User: The target is a bacterial HTH deoR-type domain-containing protein.

Target sequence: MTYHERKEKEKHLLYLIEQKRLCSLEKVANDYECSIRTIKRMLENLRNEGKTIVYCRKSNKYLLEK

Starting nanobody, numbered sequentially: QVQLVETGGGLVQPGGSLRLSCTASGFTFSNSMMNWVRQAPGKGLEWLSSISGYDGPPLYADSVKGRFTISRDNAKNTLYLQMNSLQPDDTAVYFCAKGFAFREFVTASYWGQGTQVTVSS

The predicted pose of the binder on its target:
């Protein structure tokens, strides 16, 4: 996976979080044709860019907080 | 061995509707992310819509949101695009694509041959 491809997948991942559509890292890893570990790294990269991403157990979703 | 075959294109008047189909073979369709992409004459590829391989709502480009609807029938290995309120600017070759595509990143792993849609009075 190229750097450009990874950054575009990170934009898509953030979009899913903004839309409250990210529930399963396994399912999105399948769509991106990568490992769950790679998805976790993408989330960490987004956090390092200043995105406050939390997992809400009640809704079973990753959410973006201010 | 992956094959994607688009059908349903044609000539339609402005304001009209068309339904495109894409029949898939050579892979597990039911768990694959699928996309519709178009290319207008003399233009680059434009991502239109994606549907997840799992239960998740589809995504749409702003240019088609509210007018186009992507859907899939996993029992028939078929992807659909319902296109309503068609305008001349929707004239293009429409492609079915397997893999990741989103906004400006249109490099899906496998492509169909495309089907021509022409919107003209």
């Amino acid at each position: 996976m190229t750097y450009h491809e990874r950054k575009e997948k990170e934009k898509h991942l953030l979009y899913l979080i903004e839309q409250k559509r990210l529930c399963s890292l396994e399912k999105v890893a399948n769509d991106y044709e990568c490992s769950i570990r790679t998805i976790k790294r993408m989330l960490e990269n987004l956090r390092n860019e200043g995105k406050t991403i939390v997992y809400c157990r009640k809704s079973n979703k990753y959410l973006l907080e201010k | 061995q992956v094959q994607l075959v688009e059908t349903g294109g044609g000539l339609v008047q402005p304001g009209g509707s068309l339904r495109l189909s894409c029949t898939a073979s050579g892979f597990t369709f039911s768990n694959s992310m699928m996309n519709w992409v178009r290319q207008a004459p003399g233009k680059g590829l434009e991502w239109l819509s994606s549907i997840s391989g799992y239960d998740g709502p589809p995504l749409y480009a702003d240019s088609v949101k509210g007018r186009f609807t992507i859907s899939r029938d996993n029992a028939k290995n078929t992807l659909y695009l319902q296109m309503n309120s068609l305008q001349p600017d929707d004239t293009a070759v429409y492609f079915c694509a397997k893999g990741f595509a989103f906004r400006e990143f249109v490099t899906a792993s496998y492509w169909g041959q495309g089907t021509q849609v022409t919107v003209s009075s």

Expert: Every structure and outcome here is a model's prediction rather than an experimental measurement.

User: What does R103W do in the binder's CDR3, where the arginine only grazes target Y15?

Expert: This variant is predicted to bind worse than the start, which remains the baseline. The tryptophan rests against Y15, so the contacts don't explain the loss.

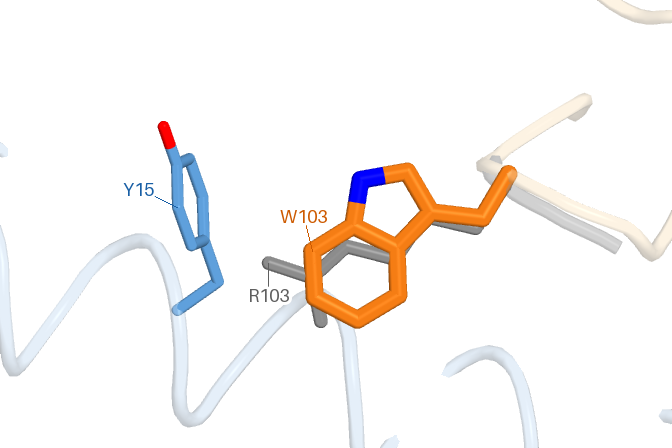
R103W beside target Y15, with the old side chain gray, the new one orange and the target's residues blue. Each close-up shows one of several predicted models, with close polar atoms joined by dashes; the text follows the consensus of the predictions, so the two can differ.

User: What about F105T? That CDR3 ring lies against target H4, E5 and E8.

Expert: Predicted binding is about the same, so F105 stays. Threonine touches only E8 but hydrogen-bonds to it, which may offset the lost packing.

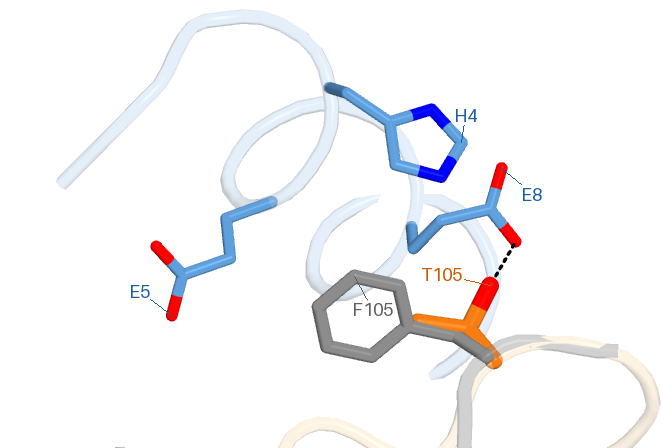
F105T with target H4, E5 and E8.

User: And N31S with R103N? In CDR1, the backbone of N31 hydrogen-bonds to target N30, while R103 brushes target Y15.

Expert: The pair is predicted to bind much like the baseline. S31 keeps the backbone bond, which plausibly needs no particular side chain, and N103 just reaches target E8.

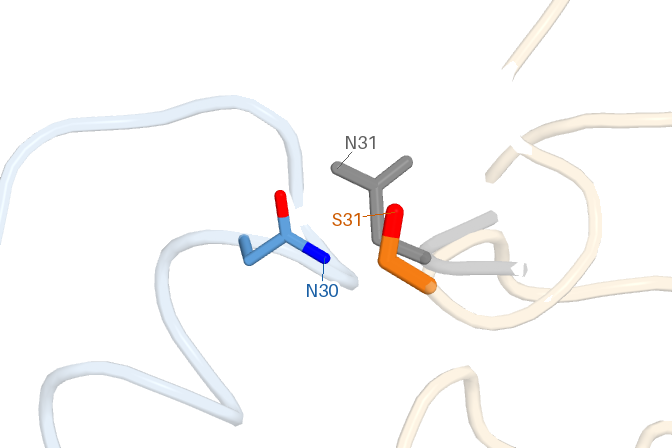
N31S with target N30.

User: How about Y54V with R103F? Besides replacing the arginine near target Y15, this removes a CDR2 tyrosine that touches target K27 and N30 and hydrogen-bonds to the latter.

Expert: Little change in binding is predicted. V54 retains only K27, F103 has no lasting contact, and binder F102 gains target K11. Gains and losses may cancel.

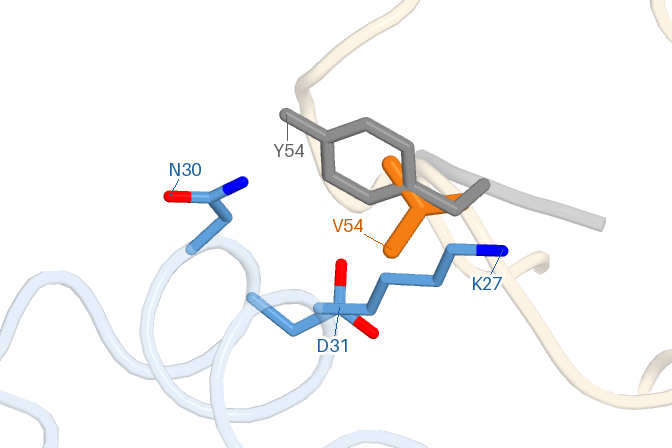
Y54V with target K27, N30 and D31.

User: Binder M33 rests on target D31, and the backbone of binder G53 hydrogen-bonds to it. What happens with M33D and G53S?

Expert: The variant is predicted to bind far worse, and no reliable pose emerges. Aspartate may repel target D31, or serine may crowd it, but their effects can't be separated.

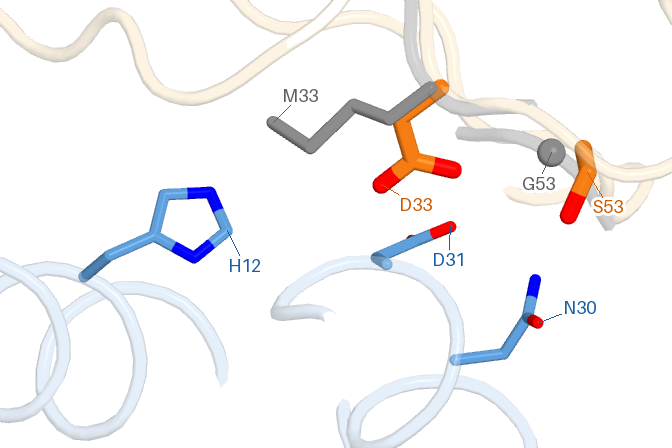
M33D and G53S laid onto the baseline pose, with target H12, N30 and D31.

User: What about N31D, where the binder's backbone bonds to target N30?

Expert: It is predicted to bind about as well as the baseline, which is still the start. Binder Y54 stops packing against N30, but the backbone bond survives, again suggesting a tolerant position.

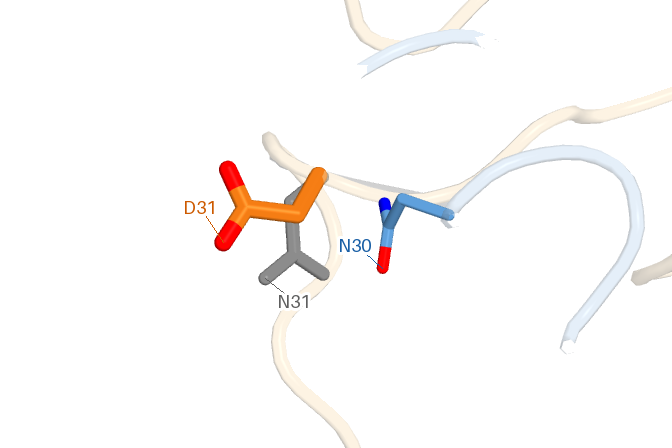
N31D with target N30.

User: T107 in CDR3 has no consistent target contact. What does T107S do?

Expert: This variant is predicted to bind better and becomes the baseline. Serine touches and hydrogen-bonds to target E5, perhaps because losing a methyl group lets the hydroxyl approach the carboxylate. Binder F102 also gains target K11, and binder Y54 shifts its packing from target N30 to D31.

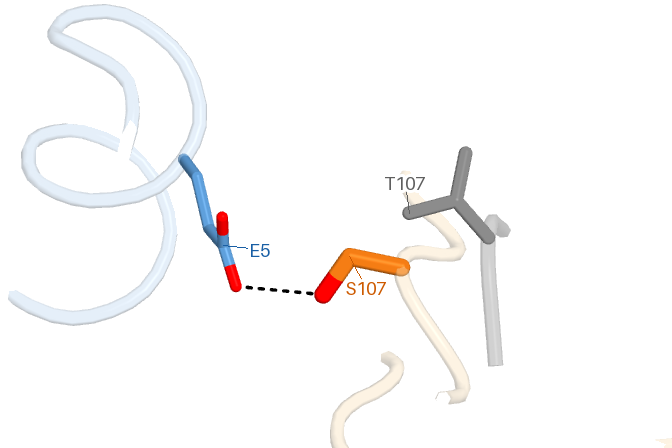
T107S with target E5.

User: And S32N, at a CDR1 serine that skims target D31?

Expert: Predicted binding holds level, and S32 stays. Asparagine reaches target D31 and E33, probably too lightly to matter.

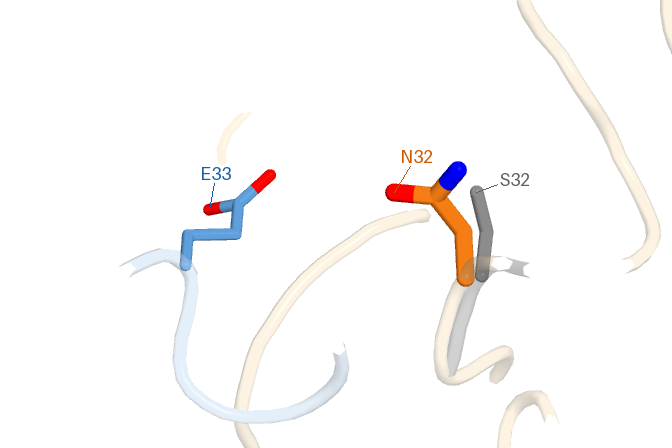
S32N with target E33.

User: Binder F102 sits against K11, H12 and Y15 on a target helix. How does F102I fare?

Expert: It is predicted to bind worse. Isoleucine keeps only H12, suggesting that it takes a broad ring to span this patch. New contacts elsewhere, including a salt bridge from binder D55 to target R21, apparently don't compensate.

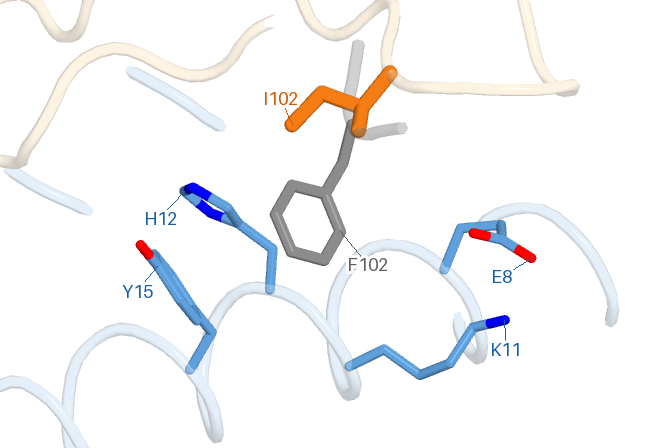
F102I with target E8, K11, H12 and Y15.

User: What if F102Y alters that same ring while S107H replaces the serine bonded to target E5?

Expert: Binding is expected to be about equal, and neither mutation is kept. Y102 holds target K11 and H12, H107 has no stable partner, and binder P57 and L59 gain target L16 and H12, respectively. These gains may cover for the lost E5 bond.

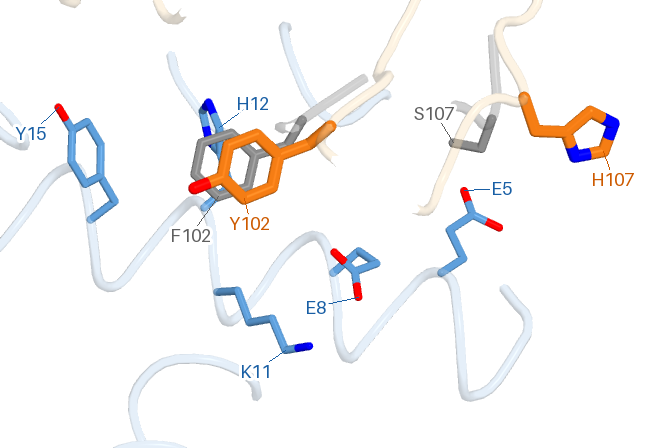
F102Y and S107H with target E5, E8, K11, H12 and Y15.

User: What about F105N, at the ring covering target H4, E5 and E8?

Expert: With this mutation the nanobody is predicted to bind worse. Asparagine touches only E8, and binder S107 loses its bond to E5. Unlike threonine, it gains no hydrogen bond in exchange, which may explain the difference, although the baselines also differ.

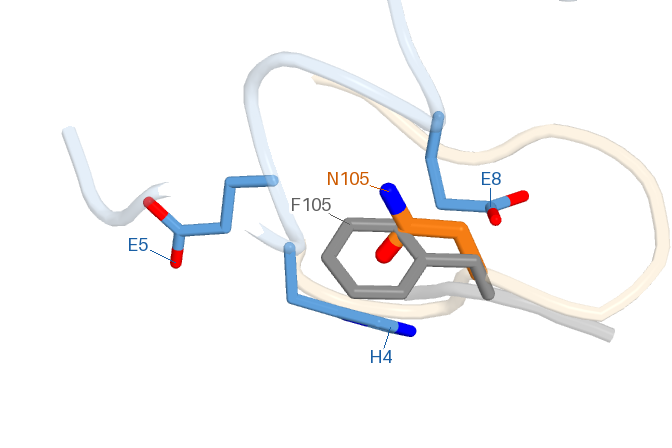
F105N with target H4, E5 and E8.

User: And R103G, removing the side chain that grazes target Y15?

Expert: The prediction is worse binding. Glycine makes no steady contact, binder F102 loses target K11, and binder S107 loses target E5. Added flexibility may unsettle CDR3, though that wouldn't explain the tryptophan result.

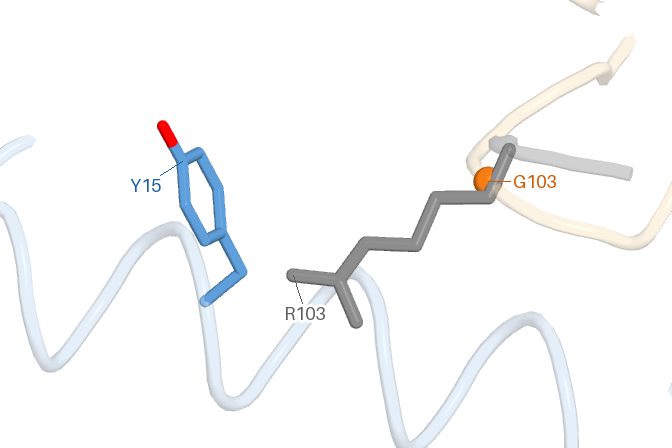
R103G with target Y15.

User: What do F100Q and F102Q do together? Binder F100 contacts target E8, K9, H12 and Y32, and F102 covers target K11, H12 and Y15.

Expert: This variant is predicted to bind far worse and can't be placed with confidence. Flexible, polar glutamines probably can't replace the packing of two rings, though each one's share is unknown.

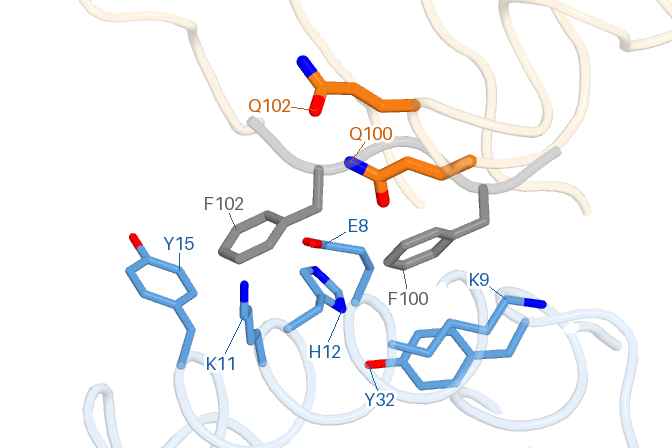
F100Q and F102Q laid onto the baseline pose, with target E8, K9, K11, H12, Y15 and Y32.

User: Binder S109 hydrogen-bonds to target E33. What about S109D?

Expert: Predicted binding is essentially unchanged, so serine stays. Aspartate puts a negative charge near E33, and binder F102 and S107 lose some packing. The contacts don't show why this is tolerated.

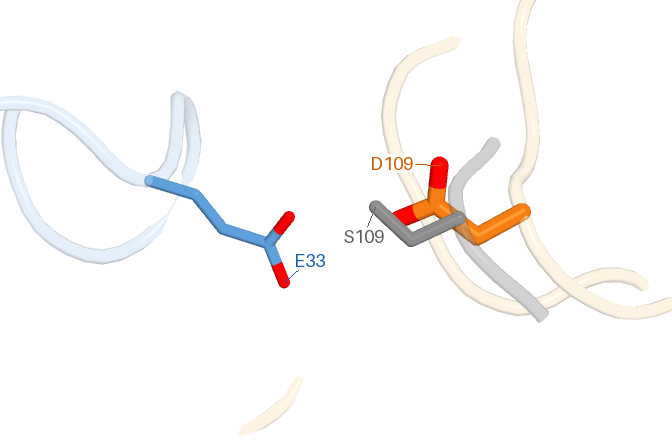
S109D with target E33.

User: And F105K with S109R, replacing the ring on target H4, E5 and E8 and the serine bonded to target E33?

Expert: The combination is predicted to bind worse. K105 keeps H4 and E8, R109 hardly reaches E33, and binder S107 loses E5. Neither positive charge forms a salt bridge, so there seems to be little to repay the losses.

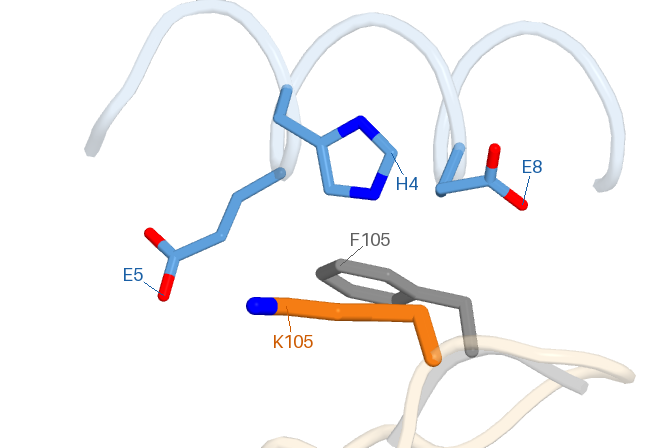
F105K with target H4, E5 and E8.

User: How about P57L with E104G? P57 in CDR2 leans on target R21, while E104 in CDR3 has no regular partner.

Expert: Together they are predicted to bind better, and both join the baseline. L57 still touches R21, and G104 has no steady contact. Binder Y54 leaves target D31, settles against R21 and hydrogen-bonds to the backbone of target R21 and C23. Replacing proline may let CDR2 adjust to this target loop, but either mutation could be responsible.

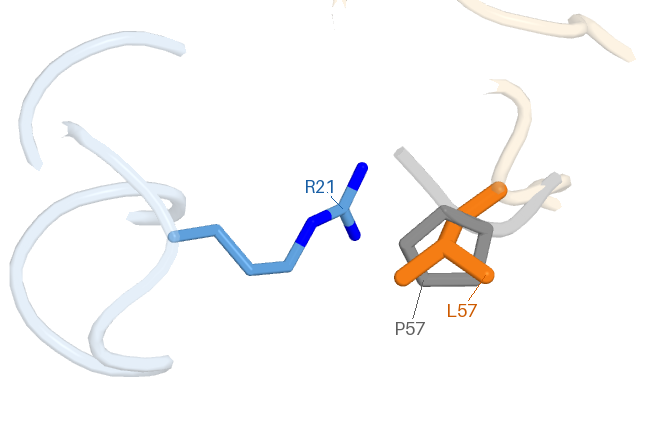
P57L with target R21.

User: What about S32Y with L57A? The serine brushes target D31, and the leucine rests on target R21.

Expert: Better binding is predicted, making this the baseline. Binder Y32 lies against target N30 and E33, A57 only skims R21, and binder L59 loses target Y15. The tyrosine's reach, greater than serine's or asparagine's, is a plausible cause, though no variant isolates it.

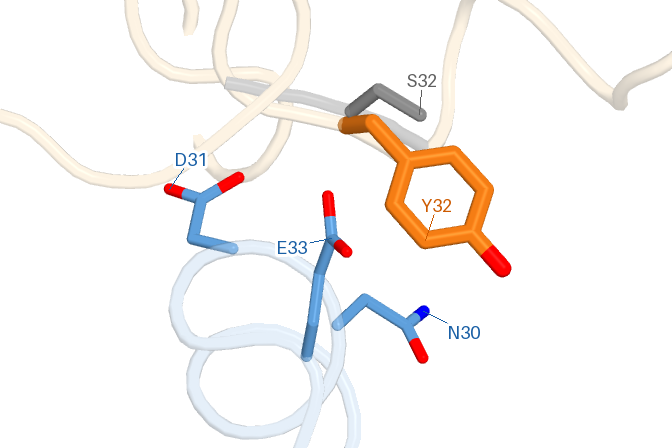
S32Y with target N30, D31 and E33.

User: And M33S with R103I? M33 meets target D31 through packing and a backbone hydrogen bond, and R103 lightly touches target Y15.

Expert: The variant is predicted to bind far worse, so the baseline stands. S33 keeps the backbone bond and trades packing for another hydrogen bond, while I103 has no lasting contact. Binder S52 loses its bond to D31, and binder Y32 leaves target N30. Methionine's bulk may support this region, but R103I could also contribute.

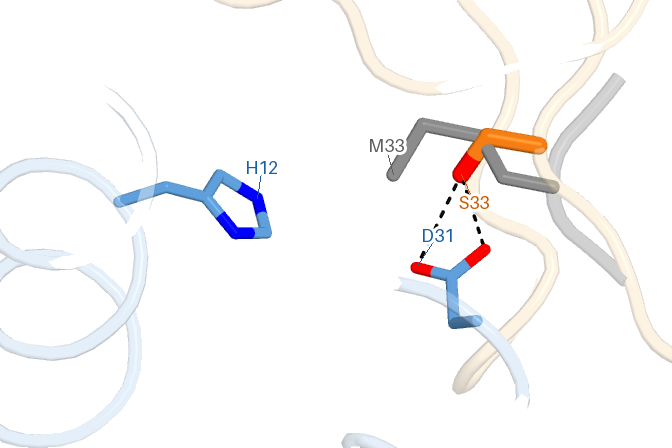
M33S with target H12 and D31.

User: Which design comes out best overall?

Expert: The one carrying S32Y, P57A, E104G and T107S has a confidently modelled interface and is predicted to bind far better than the start.

Its sequence: QVQLVETGGGLVQPGGSLRLSCTASGFTFSNYMMNWVRQAPGKGLEWLSSISGYDGAPLYADSVKGRFTISRDNAKNTLYLQMNSLQPDDTAVYFCAKGFAFRGFVSASYWGQGTQVTVSS

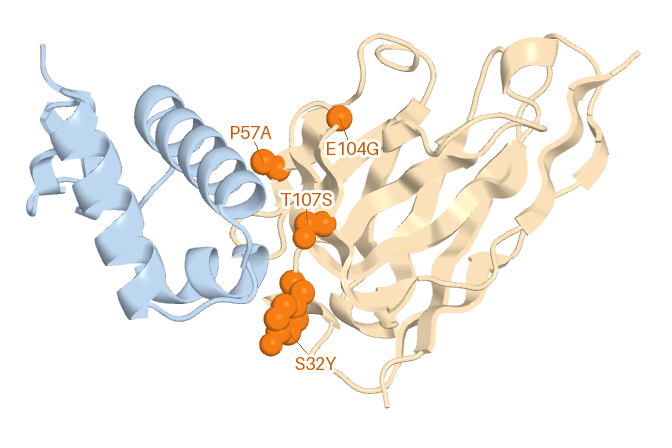
The whole final complex, with the target pale blue, the binder pale orange and side chains that differ from the start as orange spheres.

User: What does this target want from a binder?

Expert: The predictions favor aromatic rings at binder positions 100, 102 and 105, spread along the target's helical surface from H4 to Y15, although threonine is tolerated at 105. Beside them, serine at 107 is preferred to threonine and bonds to target E5.

Around target D31, they favor keeping binder M33 for packing, with small S52 and G53 supplying hydrogen bonds. Target E33 takes a salt bridge from binder K98, a hydrogen bond from S109 and packing from the binder's Y32. Binder Y54 bonds to the target loop from R21 to S24, and binder D55 pairs with R21. The binder's Y32, A57 and G104 are supported only as parts of paired mutations, while positions 31 and 109 accept some change.

The predictions argue against isoleucine at 102, asparagine at 105, and tryptophan or glycine at 103, even though R103 scarcely meets the target. Adding positive charges at 105 and 109 together is also disfavored. The largest predicted losses come from paired mutations that remove M33, or both F100 and F102.